# Side-chain substitutions in a minibinder against an SCP2 domain

The target was an SCP2 domain-containing protein, and the sequence used may represent just one of its domains. The binding site was a largely hydrophobic surface of helices, strands and loops, with several polar and charged side chains among them.

Target sequence: MATIEECRAALEKLSDNMQHAEGDVRTAAALDRSVSCHITDLDVTFAGRLQGGRIHVHDTIQGPPSEKAQIRLAMTGDDLVALVGGELHFAKAWGSGRVKLHAGVRDLLVLRKLL

The starting design was a 69-residue minibinder that met this site mainly through two helices.

Starting sequence: QNSVSESEQRKKSQIIILLLIIASMMYEIEEEIRRLRRRGGEEDEEEIEILEREYRELEEAFERILRQQ

The two are predicted to dock like this:
């Protein structure tokens, strides 16, 4: 079971991984988006921003997210660590409901079923 | 023992971020379309069509990236 500090380190690694981005990823990562990641087994939310090609965590909140971020994720701490480590495939985890992406887009649910 | 290389980790992380950004843009477009439809103005019909086209383009990109994994 990952600790809060292990989850924070995973988010820092994810941020570091973006700094070598090219093409569409570099363009997308330059956008300014609010983000939240609810760690369901610890019941802790990391809230921050994707900005300037980095992820900046500005709050650690007990419980679920208090505001609606533009990007809203939920998963276990172990799954966060596995995703960033490349051991868990995002599309498979999202398609199976293991990782939740709450964007409110109904067509994403249709795409998930095609996986 | 066996671990995913740092290069592979970077590539997978970047794909995750790209998918998250696209999804967030689709959500914002969908919310804006809903707002404009509740308002119901003739000028809003043209804007809704533009937004629906943008949504479809993002949806196609999202699907394409998922297939490449």
């Amino acid at each position: 079971m990952a600790t809060i500090e292990e989850c924070r380190a995973a988010l820092e690694k994810l941020s570091d991984n973006m700094q070598h981005a090219e093409g569409d990823v570099r363009t997308a990562a330059a956008l300014d988006r609010s983000v939240s990641c609810h760690i369901t087994d610890l019941d802790v939310t990391f809230a921050g921003r994707l900005q300037g090609g980095r992820i900046h965590v500005h709050d650690t909140i007990q419980g679920p997210p208090s505001e609606k971020a533009q990007i809203r994720l939920a998963m276990t701490g172990d799954d966060l660590v596995a995703l960033v480590g490349g051991e868990l495939h995002f599309a498979k985890a999202w398609g199976s409901g293991r990782v939740k992406l709450h964007a409110g887009v109904r067509d994403l649910l249709v795409l998930r079923k095609l996986l | 023992q066996n671990s995913v290389s740092e290069s592979e980790q970077r590539k997978k992380s970047q794909i995750i971020i790209l998918l998250l950004i696209i999804a967030s843009m689709m959500y914002e477009i969908e919310e804006e379309i809903r707002r404009l439809r509740r308002r119901g103005g003739e000028e809003d019909e043209e804007e809704i069509e533009i937004l629906e086209r943008e949504y479809r383009e993002l949806e196609e990109a999202f699907e394409r990236i998922l297939r490449q994994q």

All structures were computational predictions, and every effect described here was calculated from the modelled interface, not measured. Each round made substitutions in the reference, meaning the best design up to that point.

## Round 1: M26Q

M26Q was expected to hurt binding. Met26, on the binder's first helix, had rested against target Leu108, whereas glutamine found no lasting partner. Binder Phe62 also lost Leu108, and binder Tyr55 lost its hydrogen bond to target Asp107. A polar amide probably suited this nonpolar patch poorly.

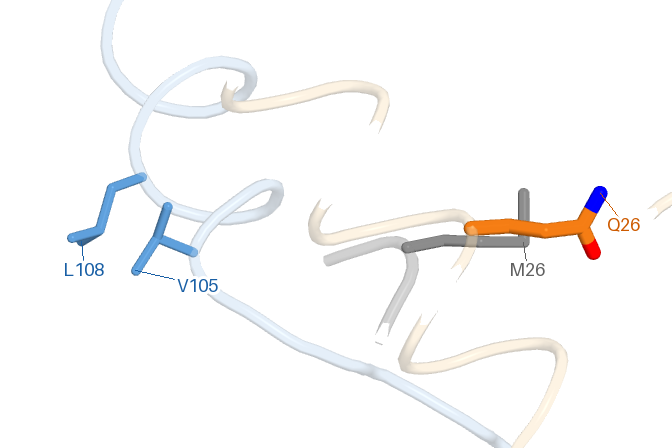
M26Q near target Val105 and Leu108, with the old side chain in gray, the new one in orange and target residues in blue. These views use one predicted model apiece and draw its polar contacts as dashes; only those that persist from model to model count as bonds in the text.

## Round 2: Q14M

The Q14M variant underperformed badly in silico and could not be placed reliably on the target. Binder Gln14 had hydrogen-bonded to the backbone of target Asn17 while lying against Ala21 and Val25. Methionine cannot donate that bond, which may have helped anchor the first helix.

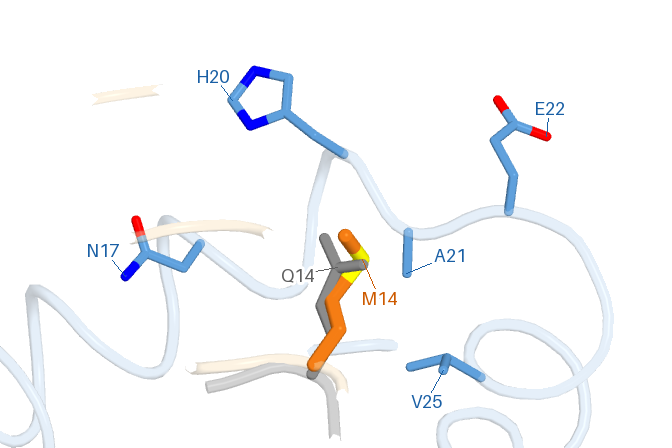
Q14M beside target Asn17, Ala21 and Val25.

## Round 3: L20M + E28D

With L20M + E28D, the design was expected to be a weaker binder. Binder Leu20 had reached target Ile71, Leu73, Phe90 and Leu101, but methionine kept only Ile71 and Leu73. At binder position 28, the shorter aspartate preserved the salt bridge to target Arg33 and lost the hydrogen bond to Gln70. Either loss could have been responsible.

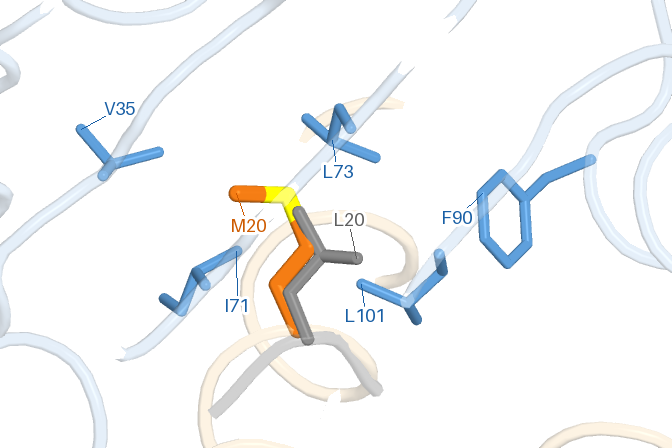
L20M among target Ile71, Leu73, Phe90 and Leu101.

## Round 4: L19P

L19P was expected to hurt severely, and no dependable binding mode emerged. Binder Leu19 had leaned on target Phe90. Proline lacks the backbone NH that a helix needs, so it probably distorted the first helix as well as removing that contact.

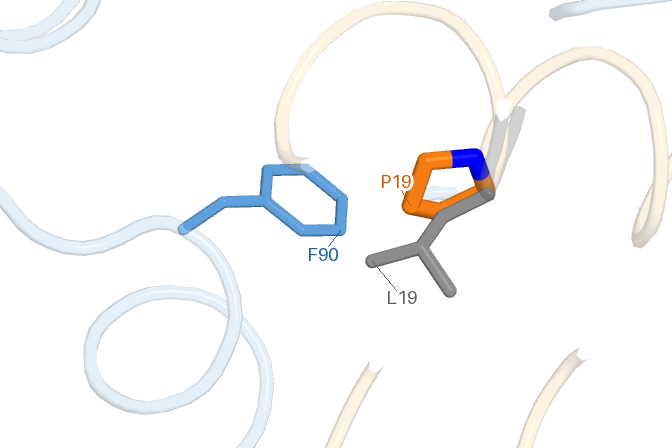
L19P near target Phe90, with the variant laid onto the earlier design's pose.

## Round 5: L19Q

L19Q underperformed in silico. Glutamine is comfortable in a helix, but it only grazed target Phe90, suggesting that the aromatic ring favored a hydrophobic neighbor at this binder position.

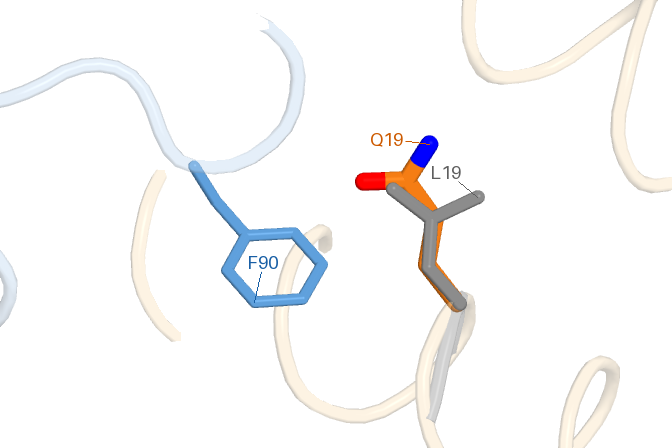
L19Q beside target Phe90.

## Round 6: E28Y

E28Y gave what was expected to be a weaker binder. Tyrosine held no stable target contact, giving up both the salt bridge to Arg33 and the hydrogen bond to Gln70. An acidic side chain appeared to suit this polar spot better than an aromatic one.

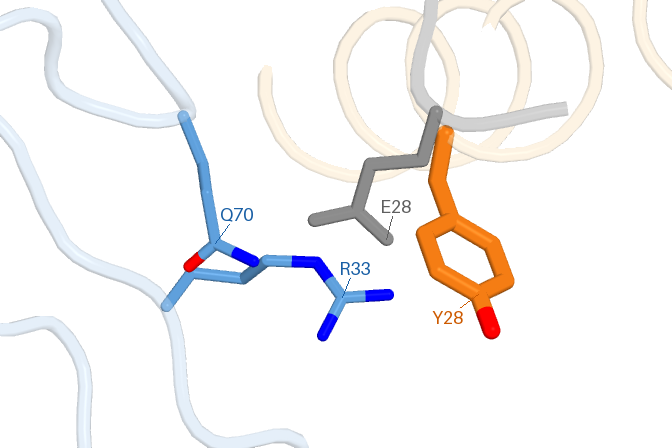
E28Y near target Arg33 and Gln70.

## Round 7: Y27A

Y27A outperformed the reference in silico and replaced it. Alanine still met target Ala103 and Gly104, so the tyrosine ring was unnecessary for those contacts. Binder Ile16 gained target Leu83, and binder Met25 gained Leu31, though both contacts had also appeared in poorer variants. Less bulk against this loop, together with alanine's preference for helices, may have let the binder settle better.

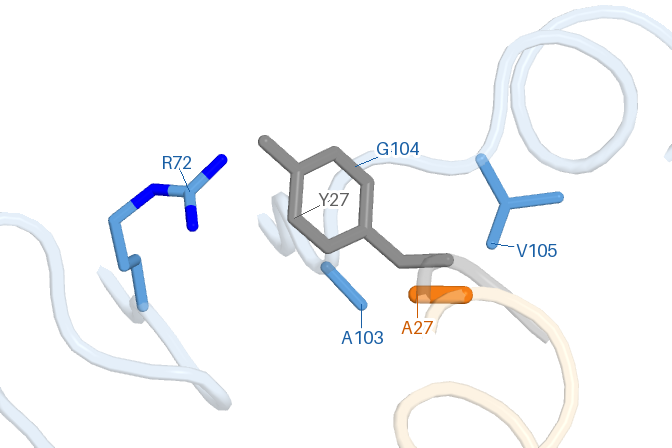
Y27A against target Ala103, Gly104 and Val105.

## Round 8: R10I

R10I made no appreciable predicted difference and was not kept. Isoleucine touched target Asn17 as arginine had, so a positive charge seemed unnecessary there. Nearby, binder Glu6 lost its salt bridge to target Lys13.

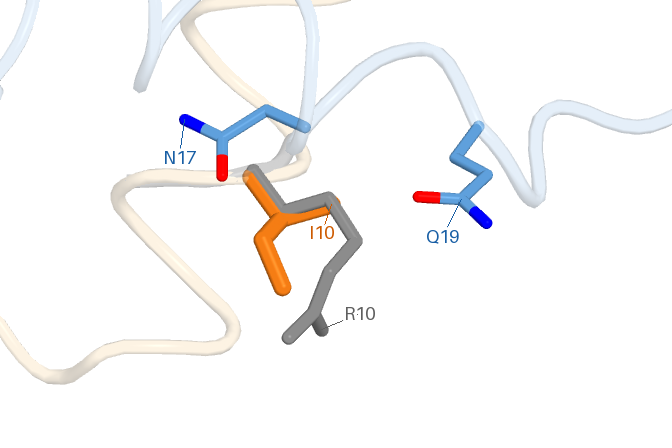
R10I near target Asn17 and Gln19.

## Round 9: I17K

The I17K design was expected to be a much weaker binder, and its position on the target became uncertain. Binder Ile17 had nestled among target Leu14, Met18 and Leu50. Burying a charge among these nonpolar side chains was probably too costly.

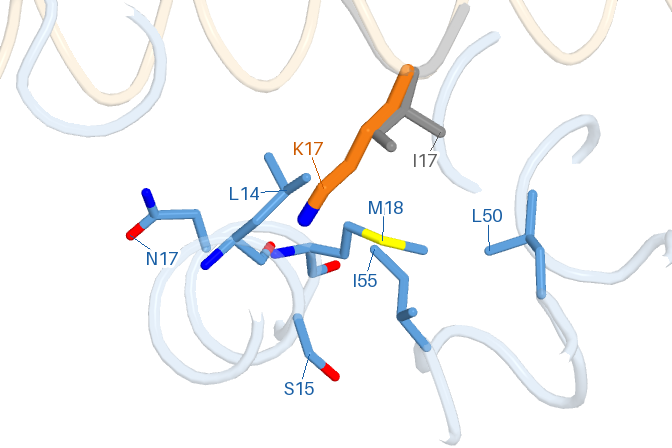
I17K near target Leu14, Met18 and Leu50, with the variant laid onto the earlier design's pose.

## Round 10: E6Q

E6Q performed on a par with the reference in silico and was set aside. The salt bridge from binder Glu6 to target Lys13 became a hydrogen bond, and binder Leu20 lost target Phe90. The charge pair near the start of the helix appeared dispensable.

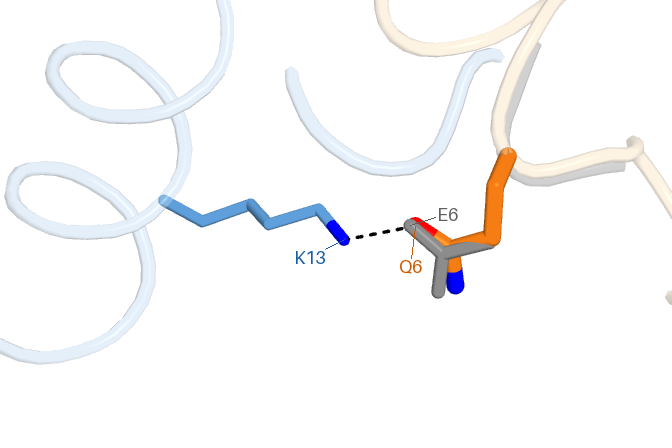
E6Q beside target Lys13.

## Round 11: K12Q + I21L

K12Q + I21L was expected to help, and both substitutions were carried forward. Binder Gln12 gave up lysine's hydrogen bond to the backbone of target Gly86 but stayed against that residue and reached His89. Binder Leu21 kept target Ala28 and Leu50 and added Leu31, perhaps because its branching fitted the hydrophobic patch better. Binder Gln69 also engaged target His89 and the Phe90 backbone. Neither substitution was tested alone.

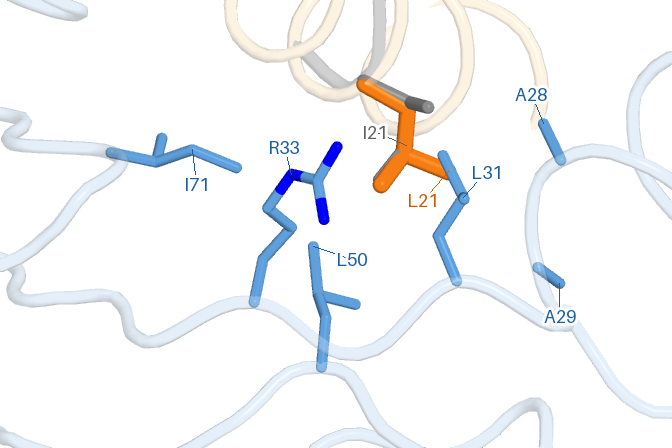
I21L among target Ala28, Leu31 and Leu50.

## Round 12: Q69W

Q69W underperformed in silico. At the binder's C-terminus, Gln69 had lain against target His89 and Ala91 and hydrogen-bonded to the backbone of Phe90 and Ala91. Tryptophan offered only a backbone hydrogen bond to His89. A slim amide probably matched these backbone groups better than a bulky ring.

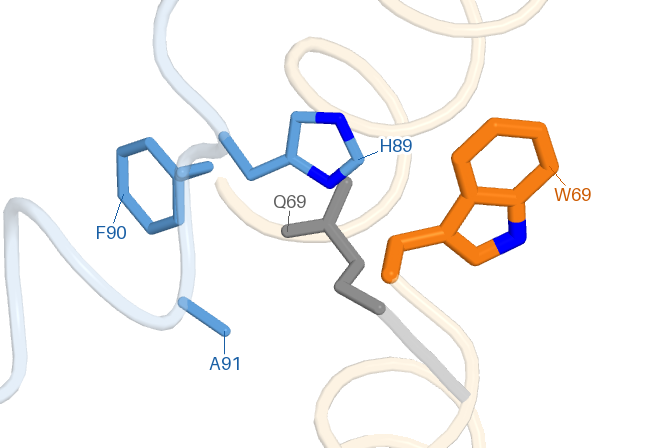
Q69W beside target His89, Phe90 and Ala91.

## Round 13: Q12Y + A23K

Together, Q12Y + A23K were expected to hurt greatly. Binder Tyr12 retained target Gly86 and His89. Binder Ala23 had sat just within reach of target Leu101, Ala103, Val105 and Leu108, and lysine pressed against Leu101, while binder Met26 lost Val105. A long, charged side chain in this nonpolar space was the likelier cause, although the pairing left that unproven.

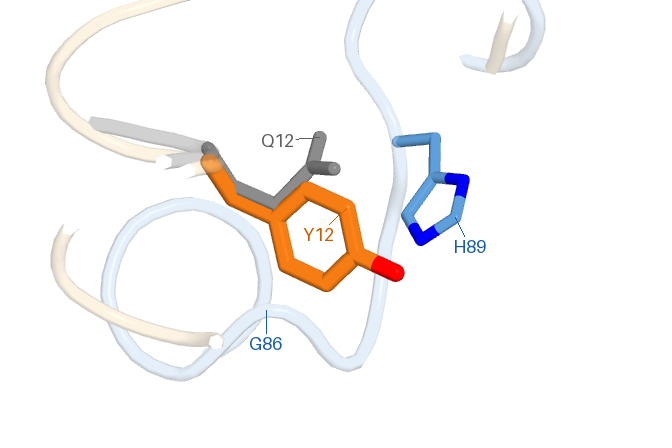
Q12Y near target Gly86 and His89.

## Round 14: L20V + A23M

L20V + A23M fell far short of the reference in silico. The smaller valine at binder position 20 kept target Ile71 and Phe90 but lost Leu73 and Leu101. Binder Met23 reached target Phe90, Trp94 and Leu101, yet binder Met26 and Tyr55 both lost Val105. Added bulk at position 23 evidently did not make up for the shorter side chain at 20, and may itself have caused crowding.

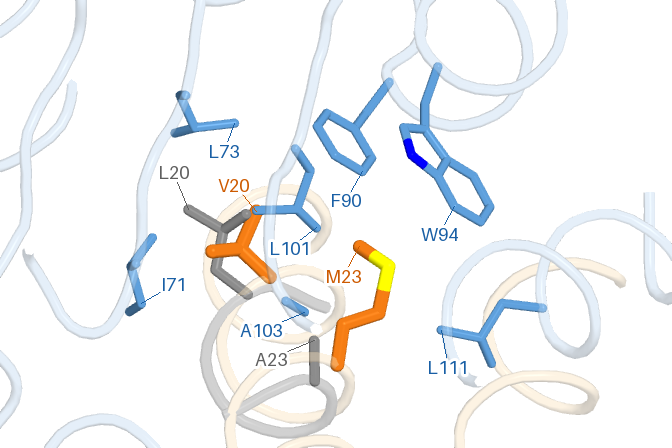
L20V + A23M among target Ile71, Leu73, Phe90, Trp94 and Leu101.

## Round 15: I16H + A23I

A much weaker binder was expected from I16H + A23I, which yielded no trustworthy arrangement of the complex. Binder Ile16 had covered target Leu83 and Phe90, a poor setting for the more polar histidine. Isoleucine also enlarged binder position 23, so either substitution, or both, could have disrupted the fit.

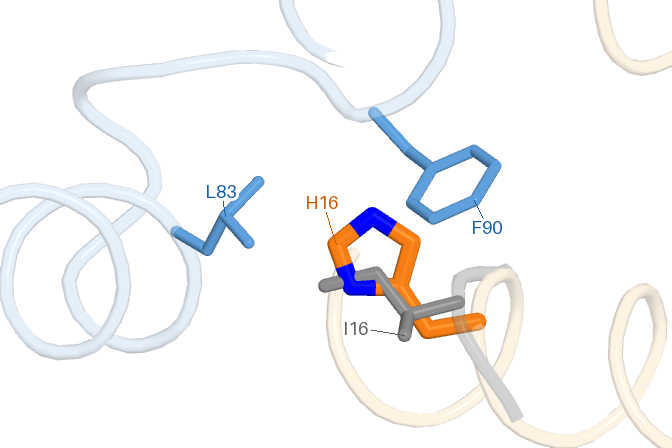
I16H near target Leu83 and Phe90, with the variant laid onto the earlier design's pose.

## Round 16: I17A + E59N

The I17A + E59N pair underperformed in silico. Binder Ala17 kept target Met18 but no longer reached Leu14 or Leu50. On the binder's second helix, Asn59 removed a like-charge pairing with target Asp107 and only brushed Leu111 and Leu114. Lost hydrophobic contact at position 17 plausibly outweighed any electrostatic relief.

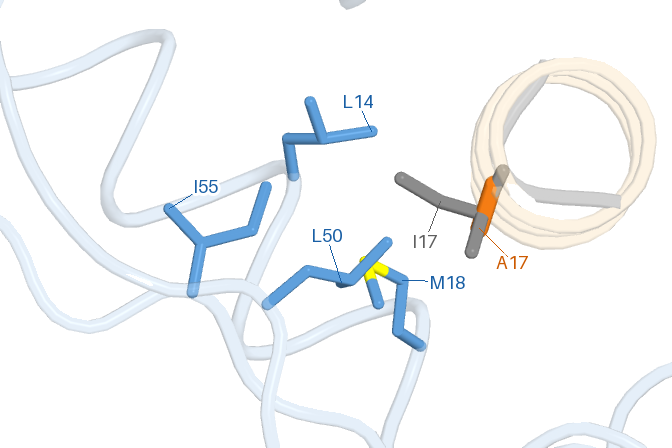
I17A among target Leu14, Met18 and Leu50.

## Round 17: R10I + E63M

R10I + E63M produced a design expected to be a stronger binder, and it became the reference. Binder Ile10 kept target Asn17 and added His20. Binder Glu63 had touched only target Leu111, whereas methionine extended to Leu114 and Leu115, placing a flexible nonpolar side chain against a leucine-rich patch. R10I alone had been neutral, which pointed toward E63M, although that test used an earlier reference.

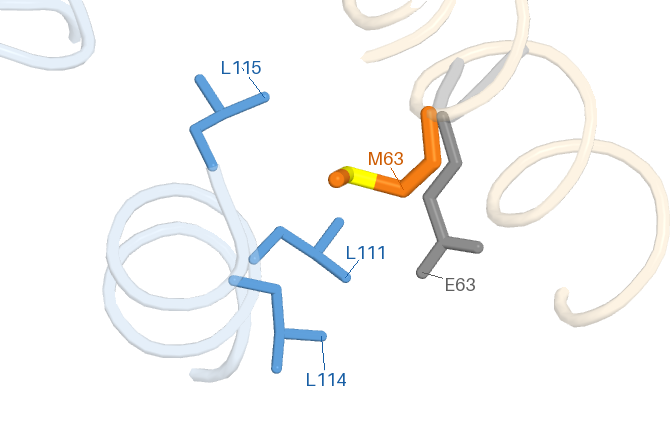
E63M against target Leu111, Leu114 and Leu115.

## Round 18: L66F

L66F was expected to hurt substantially. Phenylalanine met the same target residues as binder Leu66, namely Ala91, Trp94 and Leu115, so the contacts did not explain the drop. The larger, rigid ring may have fitted the space poorly.

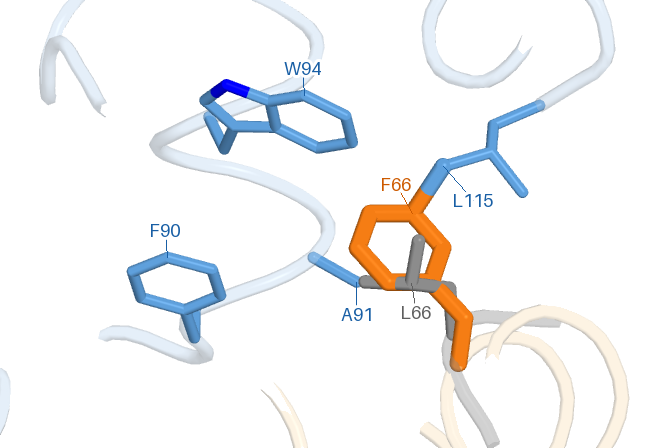
L66F among target Ala91, Trp94 and Leu115.

## Round 19: I17Y + Y55F

I17Y + Y55F roughly matched the reference in silico and was not adopted. Binder Tyr17 lost target Leu14, kept Met18, reached Leu50 and Ile55, and hydrogen-bonded to the backbone of Gln51, Gly53 and Arg54. Binder Phe55 settled against target Val105, which tyrosine had only skimmed. Meanwhile, binder Ile10 lost target His20 and binder Leu20 lost Phe90, possibly offsetting the gains.

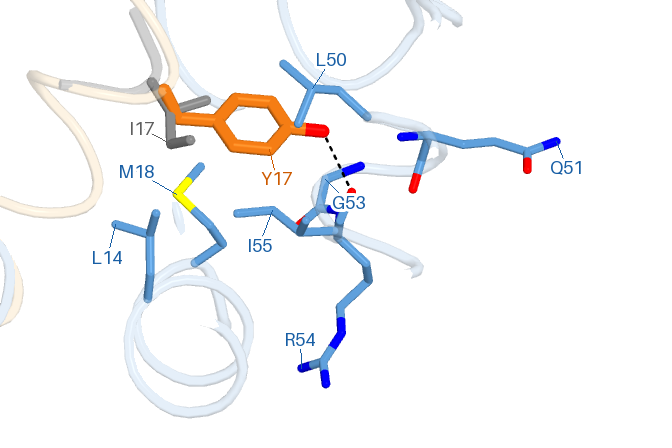
I17Y near target Met18, Leu50, Gln51, Gly53, Arg54 and Ile55.

## The final design

The best design came from round 17 and carried R10I + K12Q + I21L + Y27A + E63M. It was expected to be a much stronger binder than the starting design, and its interface was predicted with confidence.

Final sequence: QNSVSESEQIKQSQIIILLLLIASMMAEIEEEIRRLRRRGGEEDEEEIEILEREYRELEEAFMRILRQQ

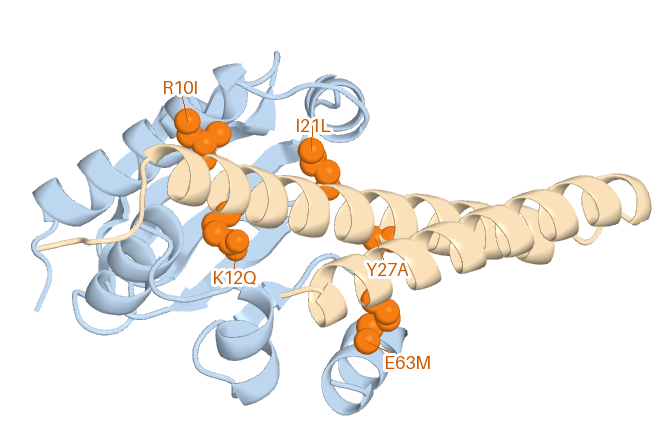
The whole final complex, with the target in pale blue, the binder in pale orange and side chains that differ from the start as orange spheres.

## What this target wants from a binder

The predictions favored a hydrophobic face on the binder's first helix, with Ile16 and Leu19 against target Phe90, Leu20 reaching Ile71, Leu73 and Leu101, Leu21 near Leu31 and Leu50, and Met26 near Val105. Binder position 17, facing target Met18, suited isoleucine and appeared to tolerate tyrosine. On the second helix, the predictions favored Met63 against the target's terminal leucines and Leu66 beside Trp94.

The preferred polar anchors were binder Gln14 to the target's Asn17 backbone, Glu28 to Arg33, and Gln69 to the Phe90 and Ala91 backbone. Charge at binder positions 6 and 10 mattered little. Alanine was favored at 27 and probably at 23, where every larger residue accompanied a large predicted loss, though always alongside another substitution.

The models argued against proline within the first helix, charged or polar side chains on its hydrophobic face, shorter residues at 17 and 20 (both tested only in pairs), and aromatic rings at 28, 66 or 69.